Biochemist: The target is dUTP diphosphatase from Actinomycetes, possibly just one domain, and the site is a surface of strands and loops.

Target sequence: MALGTYRARPAAPSALPYVGNPPTRAHAGDAGLDLTANENTVIPSKGWRLVPTGTKTAIPEGQAGLVCPRSGLAAKHGITVLNAPGIIDAGFRGDIGVVLINHGAKPFEIQAGDRIAQLVVVPFTPLTPVGRPLDTTDRGDGGFGSTGKN

Starting minibinder, 87 residues: GRELTPAEQRELERREAEFNREYWRAYGKISKEYNKAYRAFMKEGRKNGDDQLTVQRKTMKAMQPEMNAFREKFQKLLDEIEAYANQ

Structure prediction before any mutation:
């Protein structure tokens, strides 16, 4: 077997190790894995709750977990993740907790097993910041556009 | 409550709009401070072996006074708007 020409971009791992409640993908190709509540609770109007998921993961090195809102909860009920996206580094083990905030006018009931957030696992490039002048681009303006504060 | 006059309906809408502006501005500040505390506890938790749930619990405890004050203020304002709407 000859080694082929190396043209790699790093392949994303196909598996995410977990213990406890399984993070699940509703449809093939979705970026997010559903996280479920591990207890019953009620999120008061304009209030919040820390909801344990009962899910532990081992995010691969070079990747990060992002705990993001579910669009349906946000759009229909005003429930979102307070610290979205909640970053989980590759070295963390143990239970994932989600702080849900209720921007709605009514209390919102959570039951164990309810899908409360989604976990998106993304690669990142561990660039080292260096202080130096920025180069110019075709846009030329640096993206901010204004010095109008003074 | 009785049906509001057109003028009262416009005042209700004004109060609701002002509530929404103040609420989202104040929430933005709360969210920023929460994330700042969360990053600090994440850094500490990496050294201490804290899991992410523990980091969230510590962050919530540290933010509790500010978050409680936020909720109390806006629940009171919401109650006042509802009282006006149901006069």

How do they meet?

Structural biologist: The binder lays two helices and their connecting loop across target residues including Trp48, Leu50, Leu82, Gly97 and His103. Every structure and outcome here is computed, and no binding is measured.

Biochemist: The first step mutates the binder's second helix: Leu53→Ile, Val55→Asn and Met60→Gln.

Structural biologist: The modelled interface deteriorates sharply, leaving no reliable placement. Originally Leu53 lies against the target's Leu50 and Pro52 and hydrogen-bonds to Asp95, backbone to backbone. Val55 grazes Phe92, while Met60 covers Trp48, Leu50 and Val99. Polar glutamine may suit that greasy patch poorly, but the mutations can't be separated.

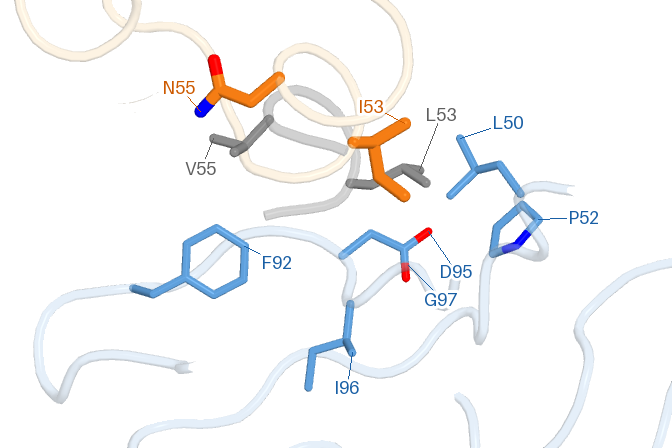
Leu53→Ile and Val55→Asn near target Leu50, Pro52, Phe92 and Asp95, with old side chains gray, new ones orange and target residues blue. Each close-up shows one of several predicted models, with close polar atoms joined by dashes; the discussion ignores those that don't recur across predictions.

Biochemist: What about Asp50→Glu in the binder's loop, with Gln56→Asp and Arg71→Lys in helix two?

Structural biologist: That is a far poorer predicted binder, again without a dependable pose. Asp50 only brushes the target, but Gln56 hydrogen-bonds to its Asn83 and Gly97 backbone, and Arg71 to its Ser45 backbone. Shorter replacements may not reach these partners.

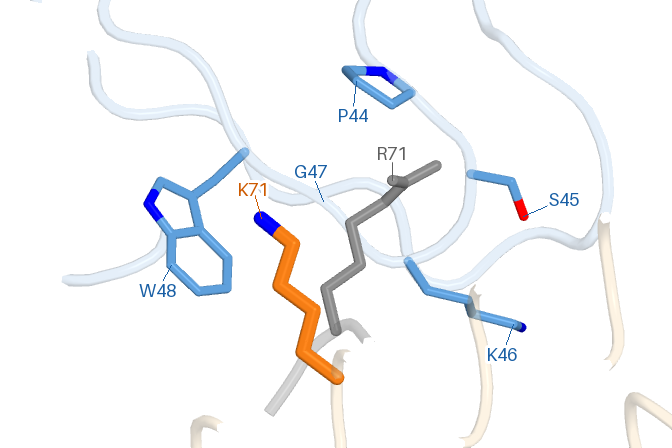
Arg71→Lys beside target Pro44, Ser45, Lys46 and Trp48.

Biochemist: Ser31→Lys in helix one, with Gln75→Lys in helix two?

Structural biologist: The pair is expected to enhance affinity and becomes the working design. Lys31 gives up serine's hydrogen bond to the target's Leu82 backbone, while Lys75 rests against Lys46, which glutamine only skims. The contacts don't clearly explain the gain.

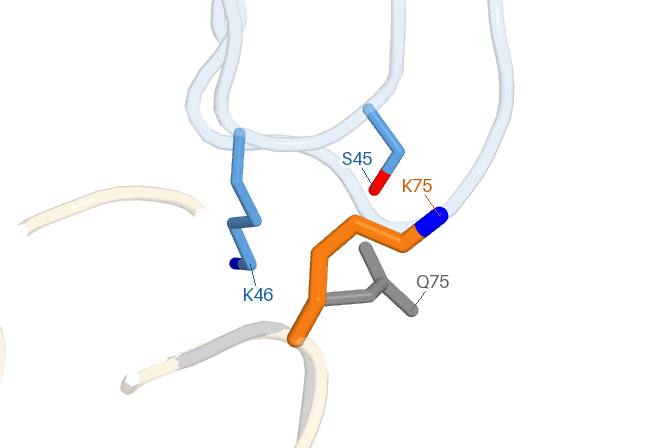
Gln75→Lys beside target Ser45 and Lys46.

Biochemist: On that background, Tyr27→Met and Asn35→Val in helix one, plus Met60→Phe?

Structural biologist: These score far below the working design. Met27 loses tyrosine's contact with the target's Leu82, and Val35 still meets Asn83. Phe60 keeps methionine's partners, but Gln56 leaves Val99 and Arg71 leaves Trp48, so the rigid ring may crowd its neighbours.

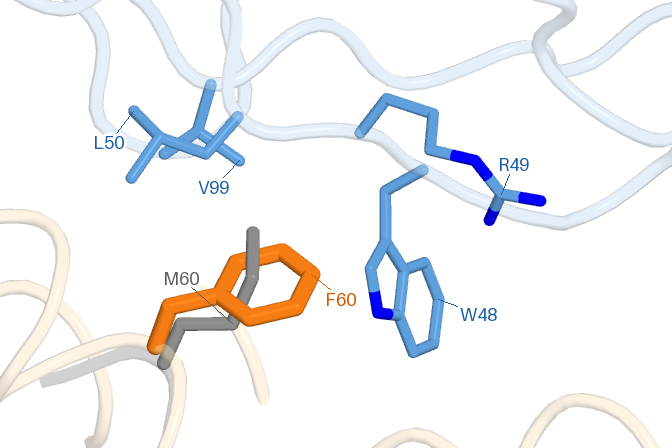
Met60→Phe among target Trp48, Arg49, Leu50 and Val99.

Biochemist: And Trp24→Phe in helix one, with Met60→Leu and Phe74→Tyr in helix two?

Structural biologist: The modelled interface improves, and all three are carried forward. Phe24 keeps tryptophan's contact with the target's His103, Leu60 narrows its contacts to Trp48, and position 74 still has no steady partner. The binder's Phe19 gains Lys46 and Lys75 gains Ser45. The helices may seat better, though no single mutation can be credited.

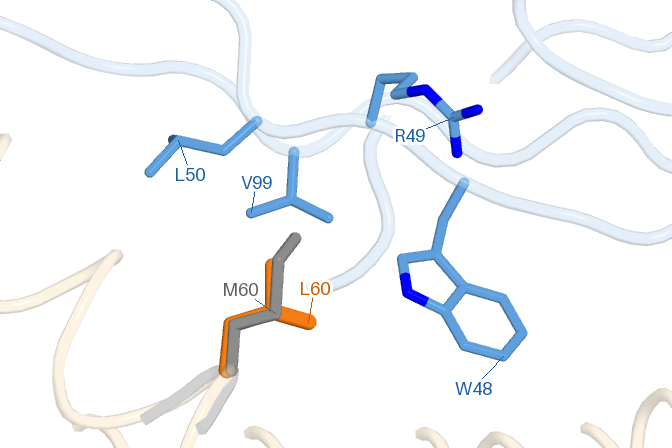
Met60→Leu among target Trp48, Arg49, Leu50 and Val99.

Biochemist: Next, Gln52→Ile and Gln56→Met, early in helix two.

Structural biologist: They are predicted to impair binding severely. Both glutamines hydrogen-bond to the target's Gly97 backbone, and Gln56 to Asn83 too. The hydrophobic replacements lose these bonds, and Ile52 trades Ile88 and Ile96 for Phe92. Exposed backbone here seems to want a polar partner.

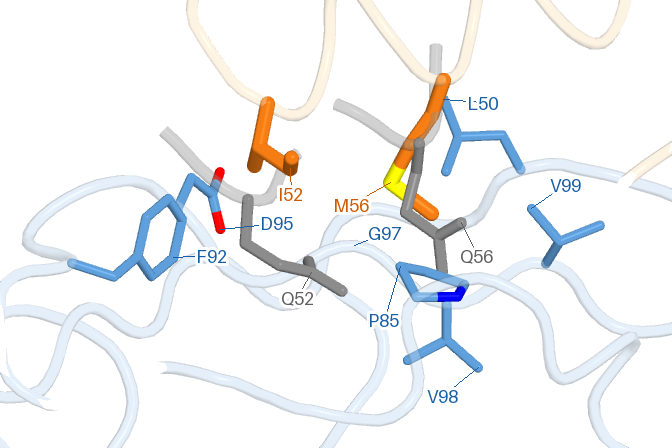
Gln52→Ile and Gln56→Met near target Leu50, Phe92, Gly97 and Val99.

Biochemist: How do Gln52→Pro, Arg71→Phe and Lys75→Asn fare?

Structural biologist: Predicted affinity falls steeply, and the binder shifts position. Pro52 cannot donate a hydrogen bond to the target's Gly97, nor Phe71's ring to Ser45. Asn75 keeps only Lys46. Helix two thus loses polar anchors at widely separated points, which may explain the movement.

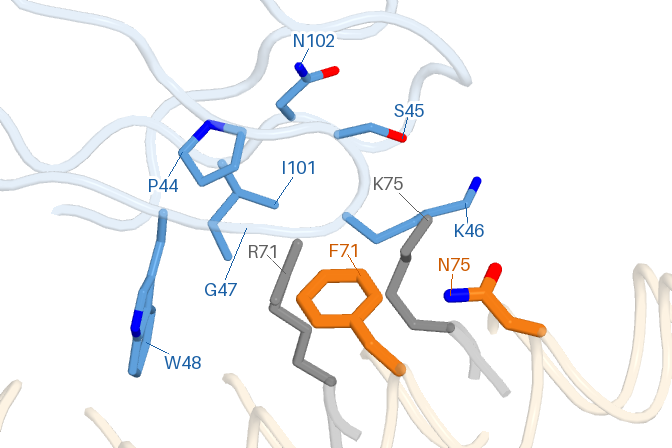
Arg71→Phe and Lys75→Asn near target Pro44, Ser45, Lys46 and Trp48.

Biochemist: Gln56→Asn, with Leu78→Asn late in helix two?

Structural biologist: The modelled interface is about as good as before, so the working design stays. Asn56 drops the bond to the target's Asn83 but keeps Gly97, Leu50 and Val99, apparently enough for the shorter amide. Position 78 swaps Ala105 for Lys46.

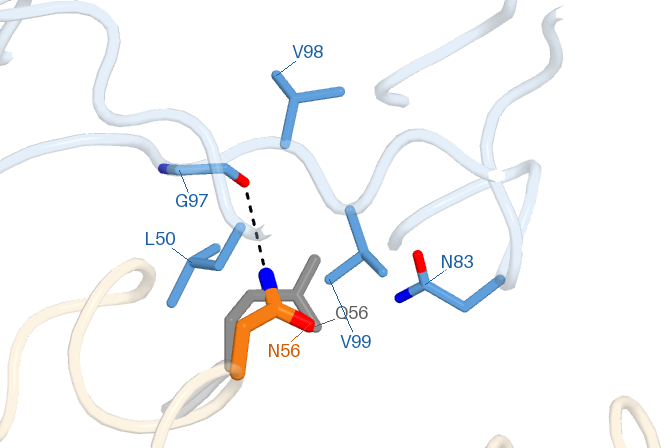
Gln56→Asn near target Leu50, Asn83, Gly97 and Val99.

Biochemist: Suppose Leu78→Asn comes with Arg71→Tyr.

Structural biologist: Expected affinity hardly changes, and neither is kept. Tyr71 lacks arginine's bond to the target's Ser45 but covers Pro44 through Trp48, apart from Ser45, while Asn78 bonds to the Ala105 backbone. Either might offset the loss.

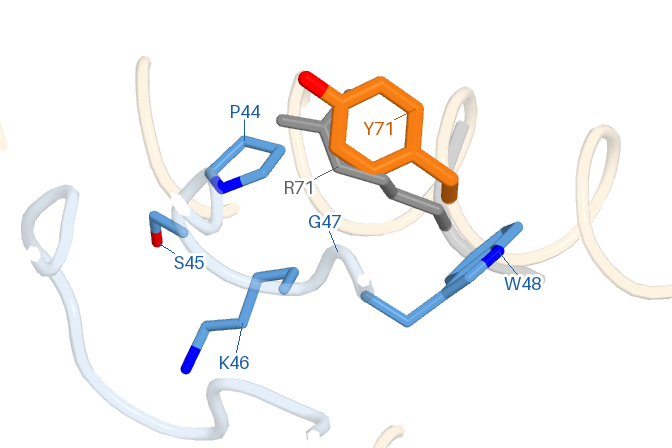
Arg71→Tyr beside target Pro44, Lys46, Gly47 and Trp48.

Biochemist: Glu18→Ala in helix one, with Gln52→Ile?

Structural biologist: This is a poorer predicted binder. Position 18 has no steady contact either way, so suspicion falls on Ile52. It still touches the target's Ile88 but loses the Gly97 bond, and the binder's Asp51 and Leu53 lose their bonds to the Asp95 backbone.

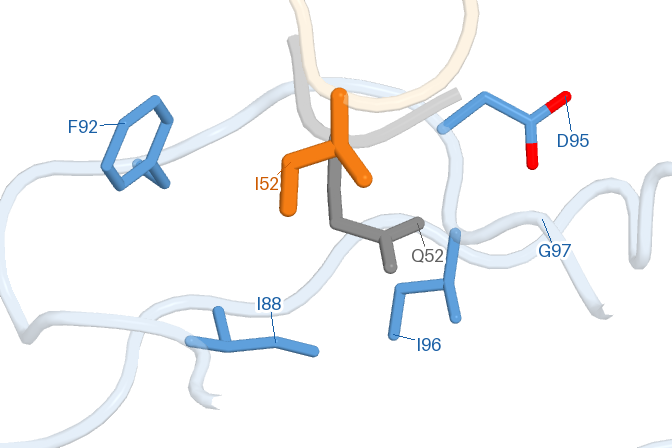
Gln52→Ile near target Ile88, Phe92, Asp95 and Gly97.

Biochemist: Phe19→His in helix one, with Gln56→Asn?

Structural biologist: They score level with the working design, which stands. His19 only grazes the target's Lys46, suggesting phenylalanine's contact there is dispensable. Asn56 again holds Gly97 without Asn83.

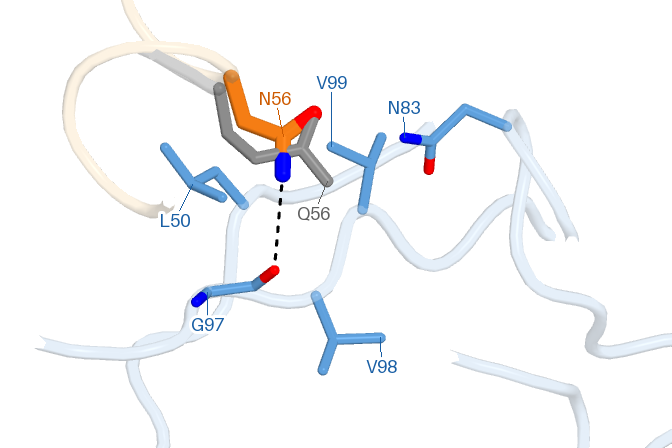
Gln56→Asn among target Leu50, Asn83, Gly97 and Val99.

Biochemist: What happens with Gln52→Asn and Gln56→Glu?

Structural biologist: Predicted binding is essentially unchanged, and they aren't adopted. Asn52 preserves glutamine's packing and Gly97 bond, adding a backbone bond to the target's Asp95. Glu56 keeps Asn83 but loses Gly97, as fits a carboxylate that normally cannot donate hydrogen bonds.

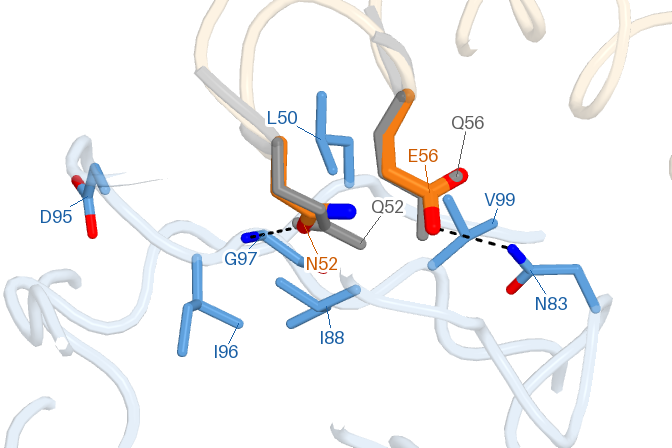
Gln52→Asn and Gln56→Glu near target Asn83, Ile88, Asp95 and Gly97.

Biochemist: And Phe19→His, Gln56→Asn and Leu78→Asn together?

Structural biologist: The modelled interface neither improves nor deteriorates appreciably, so nothing carries forward. His19 loosens from the target's Lys46, Asn78 moves onto it, and Asn56 retains Gly97. These tolerated changes don't add up to a gain.

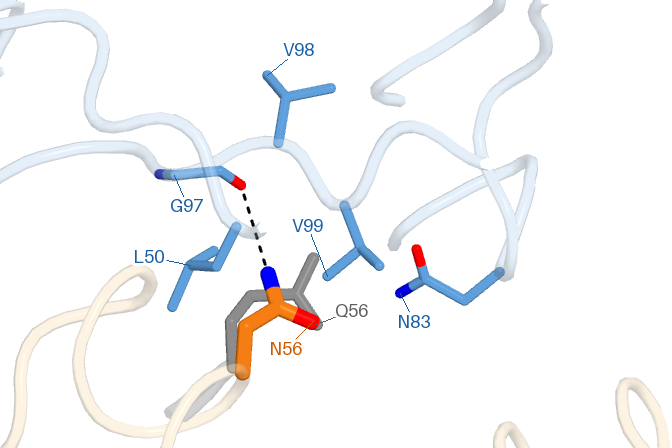
Gln56→Asn beside target Leu50, Asn83, Gly97 and Val99.

Biochemist: Tyr34→Phe in helix one, with Arg71→His?

Structural biologist: That is expected to reduce affinity. Phe34 keeps tyrosine's contacts with the target's Leu82 and Asn83. His71 bonds to the Lys46 backbone instead of Ser45 and loses Pro44. Its shorter reach is a plausible cause, though the missing hydroxyl at 34 could matter.

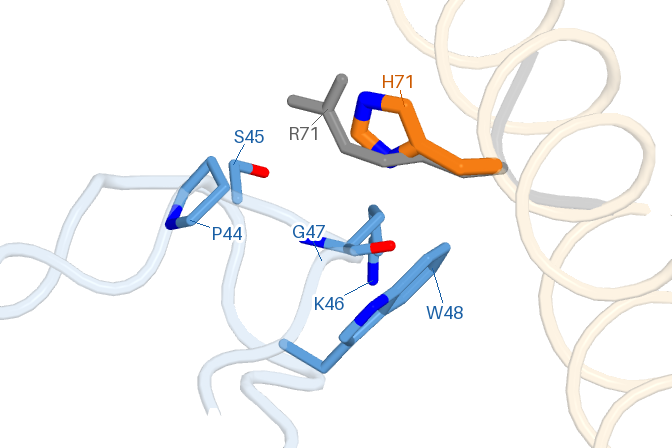
Arg71→His beside target Pro44, Ser45, Lys46 and Trp48.

Biochemist: How about Phe19→His, Gln52→Ile and Arg71→Tyr?

Structural biologist: The trio scores below the working design. His19 and Tyr71 appear in earlier neutral steps, which points toward Ile52: it packs against the target's Ile88, Phe92 and Ile96, yet lacks the Gly97 bond. Tyr71 also misses Pro44 and Ser45 here.

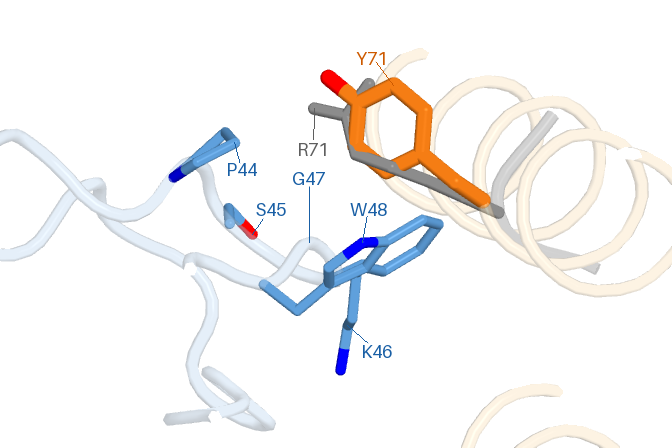
Arg71→Tyr near target Pro44, Lys46, Gly47 and Trp48.

Biochemist: Tyr34→Phe with Arg71→Lys?

Structural biologist: They are predicted to impair binding. Phe34 holds the same partners, but Lys71 retains only the target's Trp48, and the binder's Lys75 and Leu78 lose their contacts. Positive charge alone seems not to replace arginine's broad, flat tip, though Phe34 may share the cost.

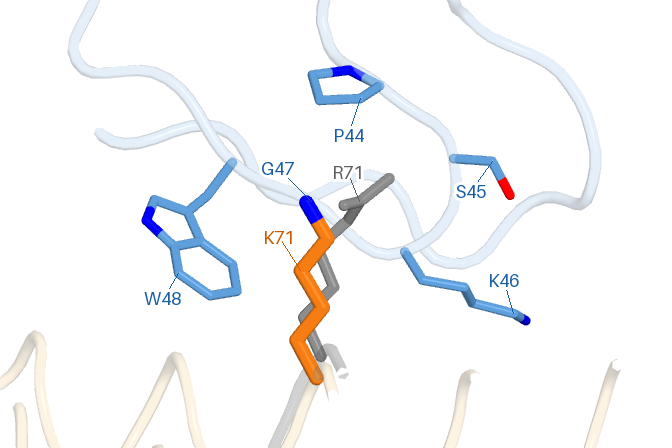
Arg71→Lys near target Pro44, Ser45, Lys46 and Trp48.

Biochemist: Tyr34→Leu, Gln56→Asp and Leu78→Phe?

Structural biologist: The modelled interface deteriorates greatly. Leu34 keeps tyrosine's partners and Phe78 adds the target's Lys46. Asp56 holds Asn83 but loses Gly97, while the binder's Asp51 releases Asp95 and Gln52 leaves Ile88. Glu56 loses Gly97 harmlessly beside Asn52, so that bond alone probably isn't the explanation.

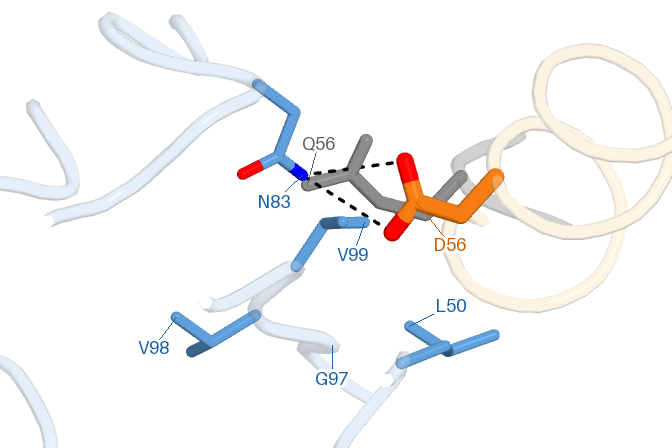
Gln56→Asp near target Leu50, Asn83, Gly97 and Val99.

Biochemist: Tyr23→Trp in helix one, with Arg57→Lys and Leu78→Ile in helix two?

Structural biologist: This is a much poorer predicted binder, and its pose shifts. Trp23 keeps the target's Lys46 and its His103 bond, adding Ile101. Lys57 still meets Leu50, and Ile78 loses Ala105. Farther along helix one, Asn35, Tyr38 and Met42 lose contacts, perhaps because the larger ring tilts the helix.

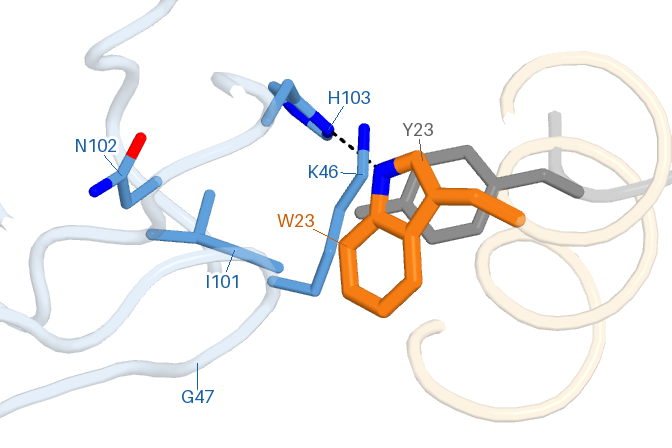
Tyr23→Trp near target Lys46, Ile101 and His103.

Biochemist: Which design comes out best overall?

Structural biologist: The one carrying Trp24→Phe, Ser31→Lys, Met60→Leu, Phe74→Tyr and Gln75→Lys. It scores above the start, with a confidently predicted interface.

Final sequence: GRELTPAEQRELERREAEFNREYFRAYGKIKKEYNKAYRAFMKEGRKNGDDQLTVQRKTLKAMQPEMNAFREKYKKLLDEIEAYANQ

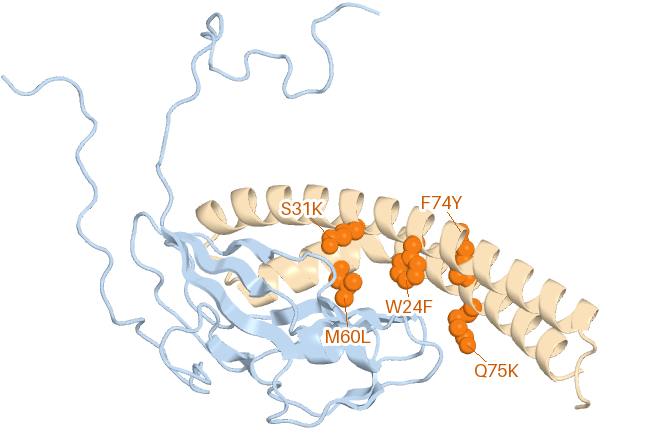
The whole final complex, with the target pale blue, the binder pale orange and side chains that differ from the start as orange spheres.

Biochemist: So what does this target want from a binder?

Structural biologist: The predictions favor polar anchors around hydrophobic packing, although grouped mutations leave individual roles uncertain. Binder position 52 wants an amide, glutamine or asparagine, facing the target's Gly97 backbone, with neighbours 51 and 53 bonded to Asp95. Position 56 suits glutamine and tolerates asparagine, or glutamate alongside Asn52. Leucine at 60 sits on Trp48. Arginine at 71 spans Pro44, Lys46 and Trp48 and bonds to Ser45, with tyrosine a conditional substitute and Lys75 nearby.

On helix one, the favored design has aromatics at 23, 24 and 27 around the target's His103, Tyr34 on Leu82 and Asn83, Tyr38 bonded to the Ile87 backbone, and Arg46 paired with Asp89. Positions 19 and 78 accept some polar replacements.

The predictions argue against isoleucine or proline at 52, aspartate or methionine at 56, glutamine or phenylalanine at 60, and lysine, histidine or phenylalanine at 71. They also counsel caution over replacing the tyrosines at 23, 27 and 34.